The target is an HPt domain-containing protein from Sphingobacteriales.

Target sequence: MDNAGFKLDLSYLKDVASGSDEFMIDMIDLFLDQTPAYFEQMEQFITEEDWSKVADIAHKIKPTLAFMGVDSARESMAEIEQNARNLINLETISPAFQLLKEMSVHLYKQLEEVKASLQNPS

Starting binder sequence: PSEKIIEKIERLRRVIEELEKQFPGLQEALKKMKNSKDPKKPKEERISDDIKDFIENFEEDKEELLKKLQ

Backbone model:
Amino acid sequence: MDNAGFKLDLSYLKDVASGSDEFMIDMIDLFLDQTPAYFEQMEQFITEEDWSKVADIAHKIKPTLAFMGVDSARESMAEIEQNARNLINLETISPAFQLLKEMSVHLYKQLEEVKASLQNPS
Amino acid sequence: PSEKIIEKIERLRRVIEELEKQFPGLQEALKKMKNSKDPKKPKEERISDDIKDFIENFEEDKEELLKKLQ
């Protein structure tokens, strides 16, 4: 368990972008546009105890976290997906989700700063 | 509102096309590592699966948005 919290690492995204600032901006915009809605949907499904849908949405968020280089968050999301899919350890899902939701606020702020830097290079 | 949906679809299309261009190069890098005597890195196989899932998720999102335009 990470005691310092989650750490953003965009080196992988930069490698995939191959020096294309436009691709970086498109990826960041896509993440910022979709991911908050995914987290809201996941929270609603957890509240409804619709574990099948919790697993489905966790599956969607998991690769996004990996792509942005937040491996510990990706692993926590994968555990939620497995638990919801198999109907085990269900009482752990809401606390684990709340930690990821708190992390996501910091991630969004960091991504906005990166996007602004790419748009104002001079 | 339909203009915002169109913009999201176009962004998804651009991202998917670029990722698919980069995906074959990533697969070749993973094959070279699997063929070495390095016993393997589960993390790198996980990354390949994550990229594939990422593309599949975005294609599903694109199709859902297209249905809303109909």
């Amino acid at each position: 368990m990470d005691n310092a919290g989650f750490k953003l690492d965009l080196s992988y995204l930069k490698d995939v972008a191959s020096g294309s600032d436009e691709f970086m901006i498109d990826m960041i915009d896509l993440f910022l546009d979709q991911t908050p809605a995914y987290f809201e949907q996941m929270e609603q499904f957890i509240t409804e105890e619709d574990w099948s849908k919790v697993a489905d949405i966790a599956h969607k968020i998991k690769p996004t976290l990996a792509f942005m280089g937040v491996d510990s968050a990706r692993e926590s999301m994968a555990e939620i997906e497995q638990n919801a899919r198999n109907l085990i350890n269900l009482e752990t899902i809401s606390p684990a989700f709340q930690l990821l939701k708190e992390m996501s606020v910091h991630l969004y702020k960091q991504l906005e700063e990166v996007k602004a830097s790419l748009q104002n290079p001079s | 509102p339909s203009e915002k949906i169109i913009e999201k679809i176009e962004r998804l299309r651009r991202v998917i096309e670029e990722l698919e261009k980069q995906f074959p190069g990533l697969q070749e890098a993973l094959k070279k590592m699997k063929n070495s005597k390095d016993p393997k890195k589960p993390k790198e196989e996980r990354i390949s699966d994550d990229i594939k899932d990422f593309i599949e998720n975005f294609e599903e999102d694109k199709e859902e948005l297209l249905k809303k335009l109909q």

All structures and effects described here come from computation, and none has been measured in an experiment.

What happens when the starting binder takes Q22R in helix 1 and D61Q in helix 2?

Prediction: The mutant comes out ahead and becomes the baseline, the design on which further changes are made. Arg22 keeps the glutamine's contact with target Val16 and also reaches target Ala17, hydrogen bonding to its backbone. Gln61 retains a hydrogen bond to target Gln34 but gives up the aspartate's links to target Tyr38 and Lys60. Binder Arg11 meanwhile gains salt bridges to target Asp26 and Asp29. The longer reach at position 22 may help, although neither change is tested alone.

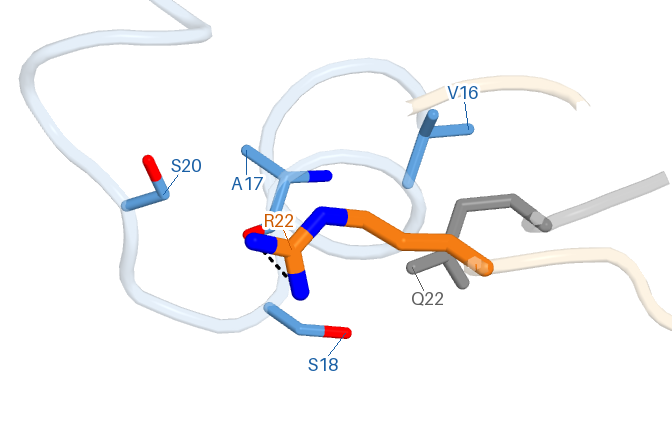
Q22R beside target Val16, Ala17, Ser18 and Ser20, with the old side chain in gray, the new one in orange and target residues in blue. The close-ups each come from a single predicted structure, whose polar contacts are dashed; a bond that most other predictions lack is treated as absent in the text.

What does I51G, in helix 2, do?

Prediction: The change is neutral by the score, and the baseline stays. Ile51 rests against target Tyr12 and Phe67, whereas glycine makes no lasting contact. The binder shifts, bringing its Leu26 and Leu30 onto target Phe67 and its Ala29 onto target Tyr12, which may make up for the missing side chain.

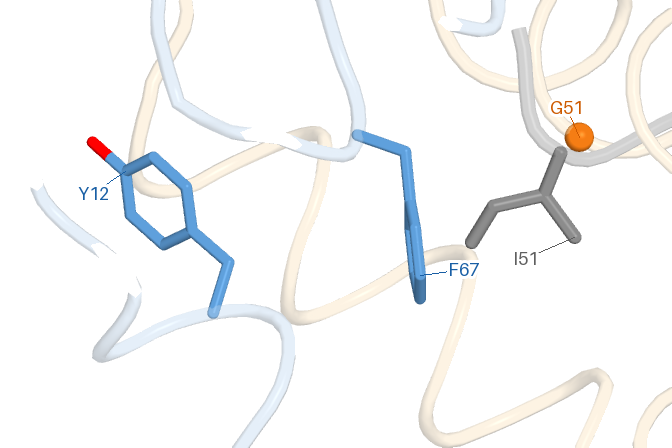
I51G with target Tyr12 and Phe67.

How does the binder fare with K8L and I51T?

Prediction: Predicted affinity is about the same, so neither change is kept. Leu8 touches target Asp33 but cannot form the lysine's salt bridge, and binder Arg11 picks up that pairing. Thr51 stays against target Phe67 and hydrogen bonds to target Tyr12, where isoleucine simply packs. Losses and replacements may roughly cancel.

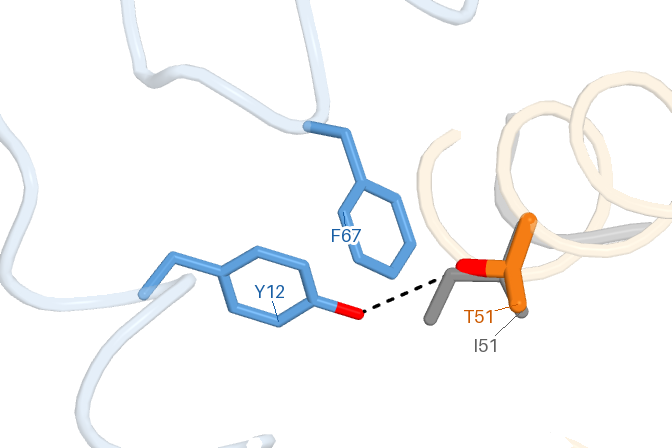
I51T with target Tyr12 and Phe67.

What follows from combining L19I with Q61F?

Prediction: The mutant comes out level with the baseline and is set aside. Leu19 contacts target Phe23 and Phe67, while isoleucine, which branches closer to the backbone, reaches only Phe23. Phe61 trades a hydrogen bond to target Gln34 for packing against it. The model appears to tolerate this pair of exchanges.

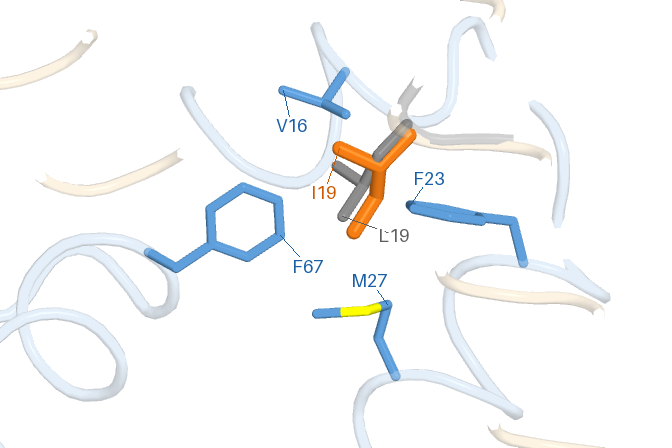
L19I among target Val16, Phe23, Met27 and Phe67.

What is the effect of N57D and F58Y, neighbors in helix 2?

Prediction: The pair is predicted to be beneficial, and both changes join the baseline. Tyr58 preserves the ring's contact with target Leu30 and adds a hydrogen bond to target Gln34. Asp57 loses the asparagine's hydrogen bond to the backbone of target Lys60 but stays against that residue, where a negative charge should be welcome. Binder Gln61 also gains a hydrogen bond to target Tyr38. Either change could account for the gain.

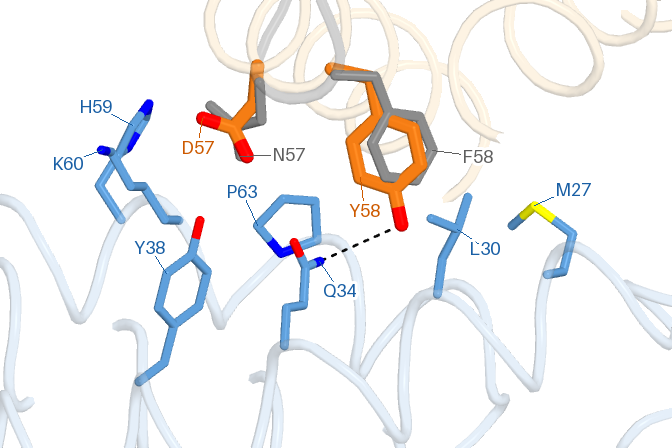
F58Y and N57D with target Leu30, Gln34, Tyr38, Lys60 and nearby residues.

How do L12M and L26F, both in helix 1, affect the design?

Prediction: Predicted affinity decreases, and the baseline keeps both leucines. Met12 lies against target Leu30 just as Leu12 does. Binder Leu26 only grazes target Tyr12, and its replacement settles on target Val16. These contacts do not explain the decline.

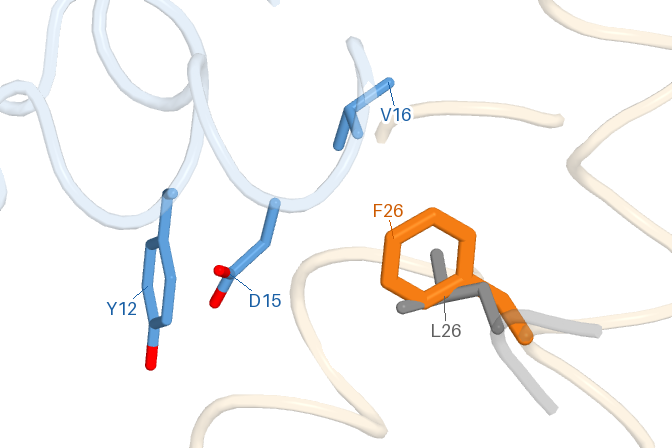
L26F near target Tyr12, Asp15 and Val16.

What if R11K is paired with D50L?

Prediction: This mutant is inferior by the score and is dropped. Lys11 covers the same target residues as the arginine, but its salt bridge goes to target Asp29 instead of Asp26. Leu50 still touches target Pro63 but loses target Ala66 and the salt bridge to target Arg74, and binder Arg46 loses its pairing with target Glu75. Putting a hydrocarbon beside this charged patch is a plausible cost, though the lysine may contribute.

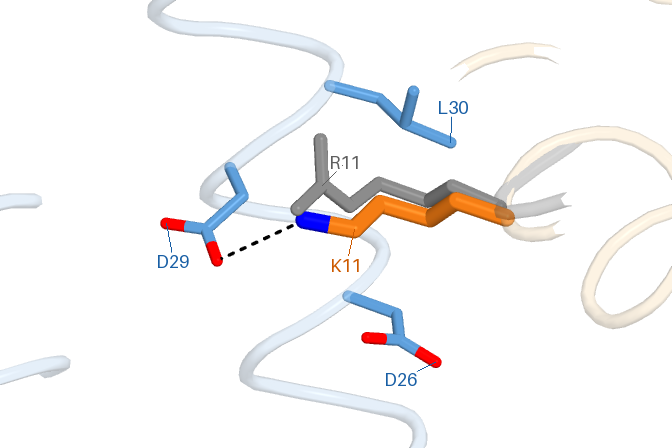
R11K with target Asp26, Asp29 and Leu30.

Where do R11P and R22Q leave the binder?

Prediction: It is far less likely to bind, by the model, and the baseline stands. The mutant cannot be placed reliably on the target, so its contacts are unknown. The changes remove Arg11, which pairs with target Asp26, and Arg22, which hydrogen bonds to the backbone of target Val16 and Ala17. Proline lacks the backbone NH that a helix needs, and Gln22 is already present in the starting complex, so the proline is the likelier cause.

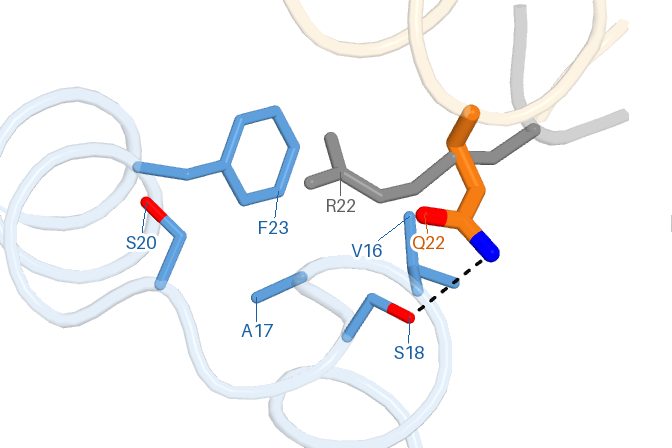
R22Q with target Val16, Ala17, Ser18, Ser20 and Phe23.

What comes of L12T together with F54E?

Prediction: The combination is predicted to be deleterious and is not kept. Thr12 scarcely reaches target Leu30, against which the leucine packs. Phe54 sits among target Met27, Pro63, Thr64 and Phe67; glutamate hydrogen bonds to Thr64 but loses Met27 and Pro63. A charge on this largely nonpolar surface is probably costly, and thinner packing at position 12 may add to the loss.

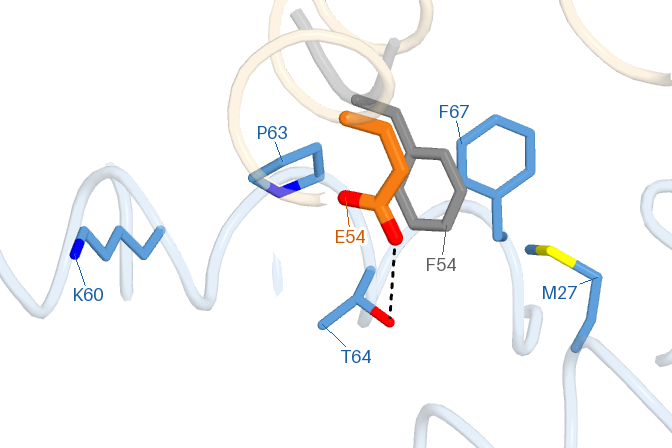
F54E among target Met27, Lys60, Pro63, Thr64 and Phe67.

How does a mutant carrying L19Y, D57Q and Q61T compare?

Prediction: It comes out far behind in the prediction and is discarded. The model finds no trustworthy arrangement of the complex. In the baseline, Leu19 fits against target Phe23 and Phe67, Asp57 lies on target Lys60, and Gln61 hydrogen bonds to target Gln34 and Tyr38. Tyrosine might crowd the aromatic patch and threonine might fall short of its partners, but the effects cannot be separated.

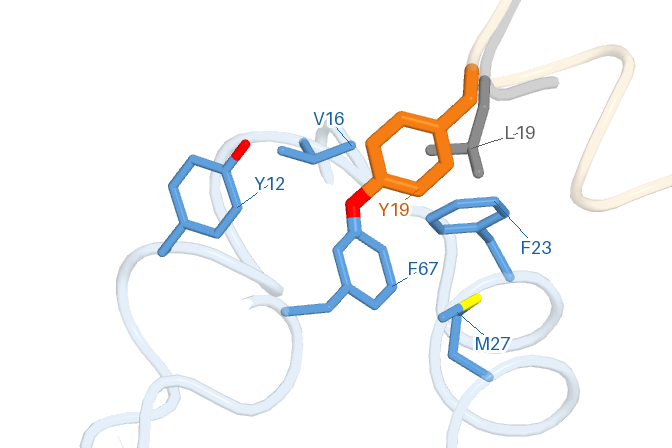
L19Y with target Tyr12, Val16, Phe23, Met27 and Phe67.

What does F54L do on its own?

Prediction: Predicted affinity increases, and Leu54 enters the baseline. Leucine keeps the contacts with target Pro63, Thr64 and Phe67 but no longer touches target Met27, and binder Tyr58 loses its hydrogen bond to target Gln34. The contacts alone therefore do not explain the gain. A smaller side chain that remains nonpolar, unlike the earlier glutamate, may simply fit this surface more comfortably.

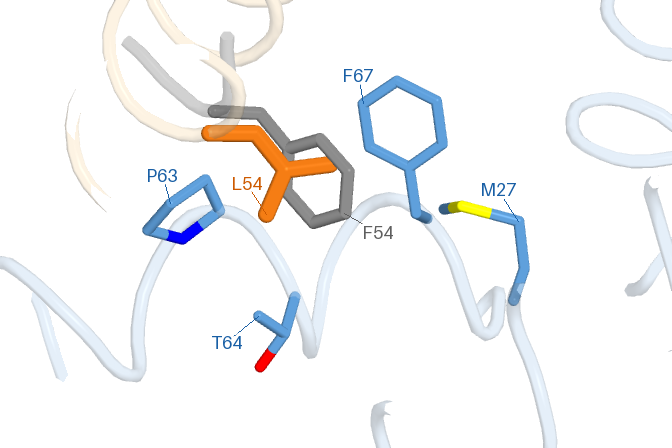
F54L with target Met27, Pro63, Thr64 and Phe67.

What happens with R46A and I47K in helix 2?

Prediction: The pair is predicted to be neutral, leaving the baseline as it is. Ala46 gives up salt bridges to target Asp71 and Glu75, but it also removes a positive charge from beside target Arg74, so lost attraction may be offset by lost repulsion. Lys47 leans on target Tyr12 as the isoleucine does, presumably through its hydrocarbon stem.

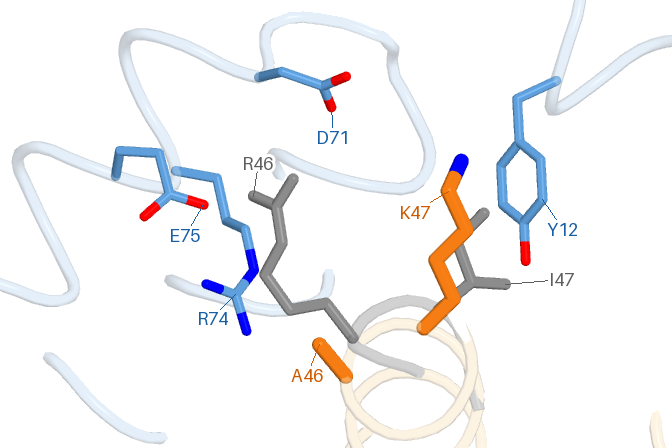
R46A and I47K with target Tyr12, Asp71, Arg74 and Glu75.

How does the design respond to E18I with I51T?

Prediction: The mutant is superior by the score, and both changes are carried forward. Ile18 takes over the glutamate's contact with target Phe23, Thr51 keeps the contact with target Phe67, and binder Asp50 gains one with target Ala66. A nonpolar side chain should suit a phenyl ring better than a carboxylate does. Since I51T also appears in an earlier neutral pair, E18I is the likelier contributor, though it is never isolated.

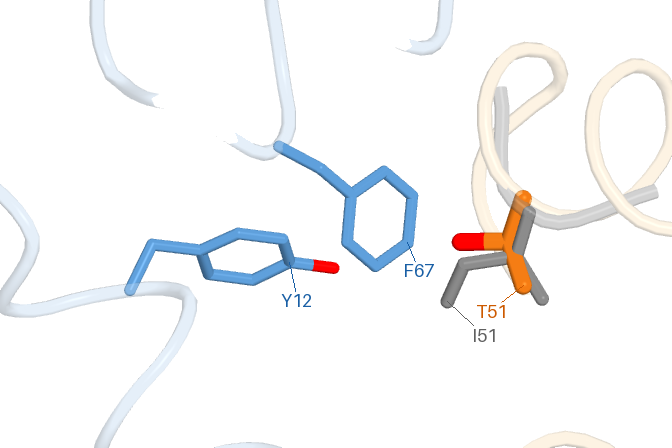
I51T beside target Tyr12 and Phe67.

What do E7A, K41Q and L65N do together?

Prediction: The mutant is more likely to bind, by the model, and becomes the baseline. None of these positions makes a lasting contact with the target before or after, so any effect is presumably indirect. Binder Lys8 gains packing against target Asp33 and a hydrogen bond to target Gln34, and binder Arg22 gains a hydrogen bond to target Tyr12. Other contacts disappear, including that of binder Leu19 with target Phe23, and the cause remains unclear.

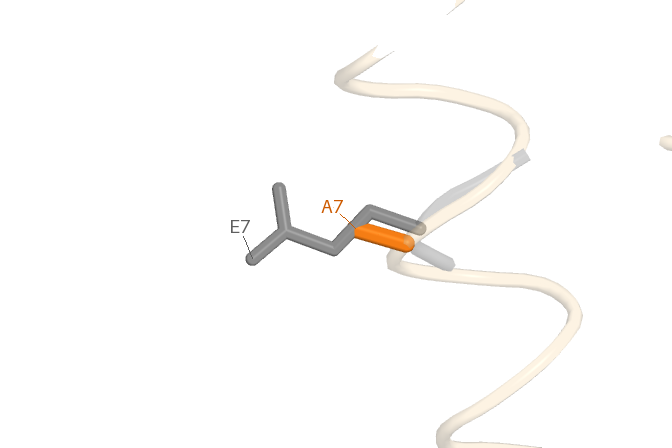
E7A on the binder, with no target residue near enough to be drawn.

What is the result of K8L by itself?

Prediction: The change is predicted to be deleterious, so Lys8 stays. Lysine forms a salt bridge with target Asp33 and a hydrogen bond to target Gln34, while leucine can make neither and merely brushes target Leu30. The earlier neutral mutant containing K8L has a different setting: there the lysine has no bond to Gln34 to lose, and binder Arg11 takes over the pairing with Asp33, which may soften the effect.

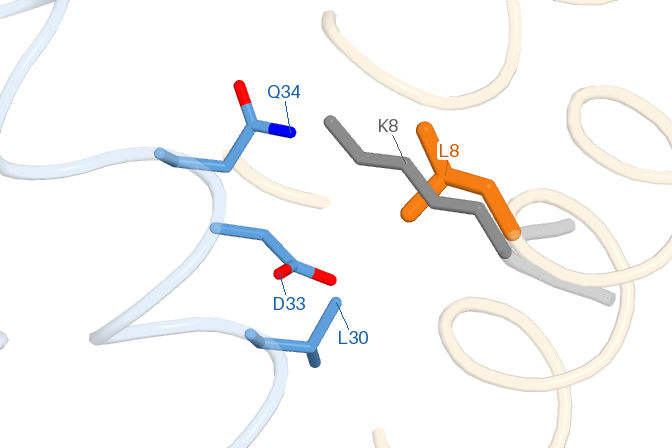
K8L with target Leu30, Asp33 and Gln34.

What about S2R, at the start of helix 1?

Prediction: Predicted affinity is essentially unchanged, and the baseline retains Ser2. Neither serine nor arginine holds a contact with the target here, so the added charge probably has no partner within reach.

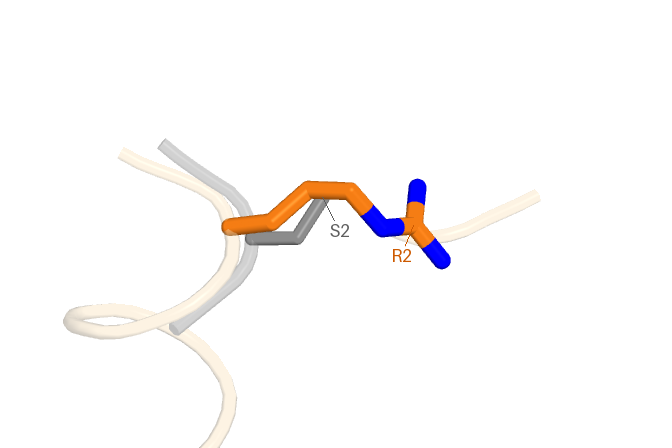
S2R on the binder, with no target residue close enough to show.

How do E28A and R46I play out?

Prediction: The mutant comes out behind and is not adopted. Position 28 has no stable target contact in either form. Ile46 loses the salt bridges to target Asp71 and Glu75, and binder Arg22 loses its hydrogen bond to target Tyr12. Ala46 loses the same bridges in a neutral mutant, so they are not a sufficient explanation. The isoleucine itself, E28A or the altered baseline may matter.

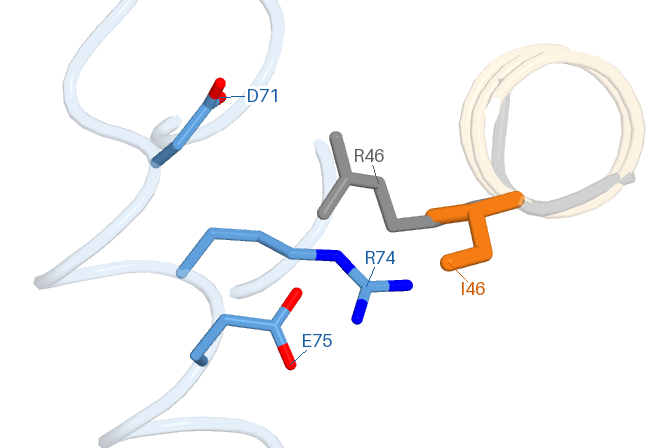
R46I with target Asp71, Arg74 and Glu75.

What does the single change L12F bring?

Prediction: The binder is less likely to bind, by the model, and Leu12 is retained. Phenylalanine still meets target Leu30, and binder Gln61 gains a hydrogen bond to target Gln34. However, binder Lys8 loses its own bond to Gln34 and its packing against target Asp33, and binder Arg22 loses its bond to target Tyr12. The bulkier ring may disturb how helix 1 sits.

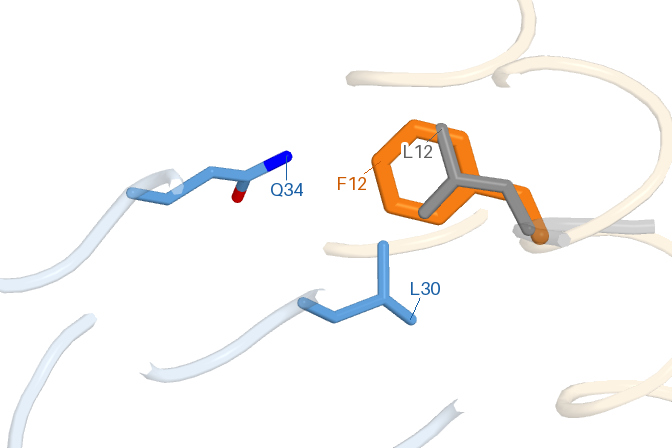
L12F with target Leu30 and Gln34.

The best design overall carries E7A, E18I, Q22R, K41Q, I51T, F54L, N57D, F58Y, D61Q and L65N. It comes out far ahead of the starting binder in the prediction, and its interface is modelled with confidence.

Final binder sequence: PSEKIIAKIERLRRVIEILEKRFPGLQEALKKMKNSKDPKQPKEERISDDTKDLIEDYEEQKEENLKKLQ

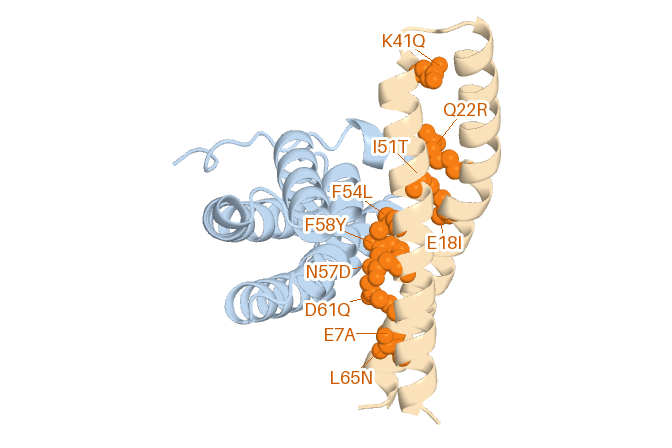
The whole final complex, with the target in pale blue, the binder in pale orange and the side chains that differ from the start as orange spheres.

Against this target, the predictions favor a nonpolar center built from moderately sized side chains. On binder helix 1, Leu12, Val15, Ile18 and Leu19 cover target Phe23, Met27, Leu30 and Phe67. On helix 2, Leu54 is preferred to phenylalanine against target Pro63, Thr64 and Phe67, and Tyr58 lies on target Leu30. Binder position 51 tolerates smaller residues.

Around that center, the favored design has polar partners for the target's polar groups. Binder Lys8, Arg11 and Arg14 face the acidic run of target Glu22, Asp26, Asp29 and Asp33, and binder Arg22 reaches target Tyr12 and Asp15. Binder Asp50 and Glu60 pair with target Arg74 and Lys60, while binder Asp57 and Gln61 hydrogen bond to target Tyr38. Binder Arg46 pairs with target Asp71 and Glu75, although the evidence that it is needed is mixed.

The predictions argue against leucine at binder position 8 in the final setting and against phenylalanine at 12. With less certainty, because these changes come in combinations, they also disfavor proline at 11, tyrosine at 19, leucine at 50 and a negative charge at 54.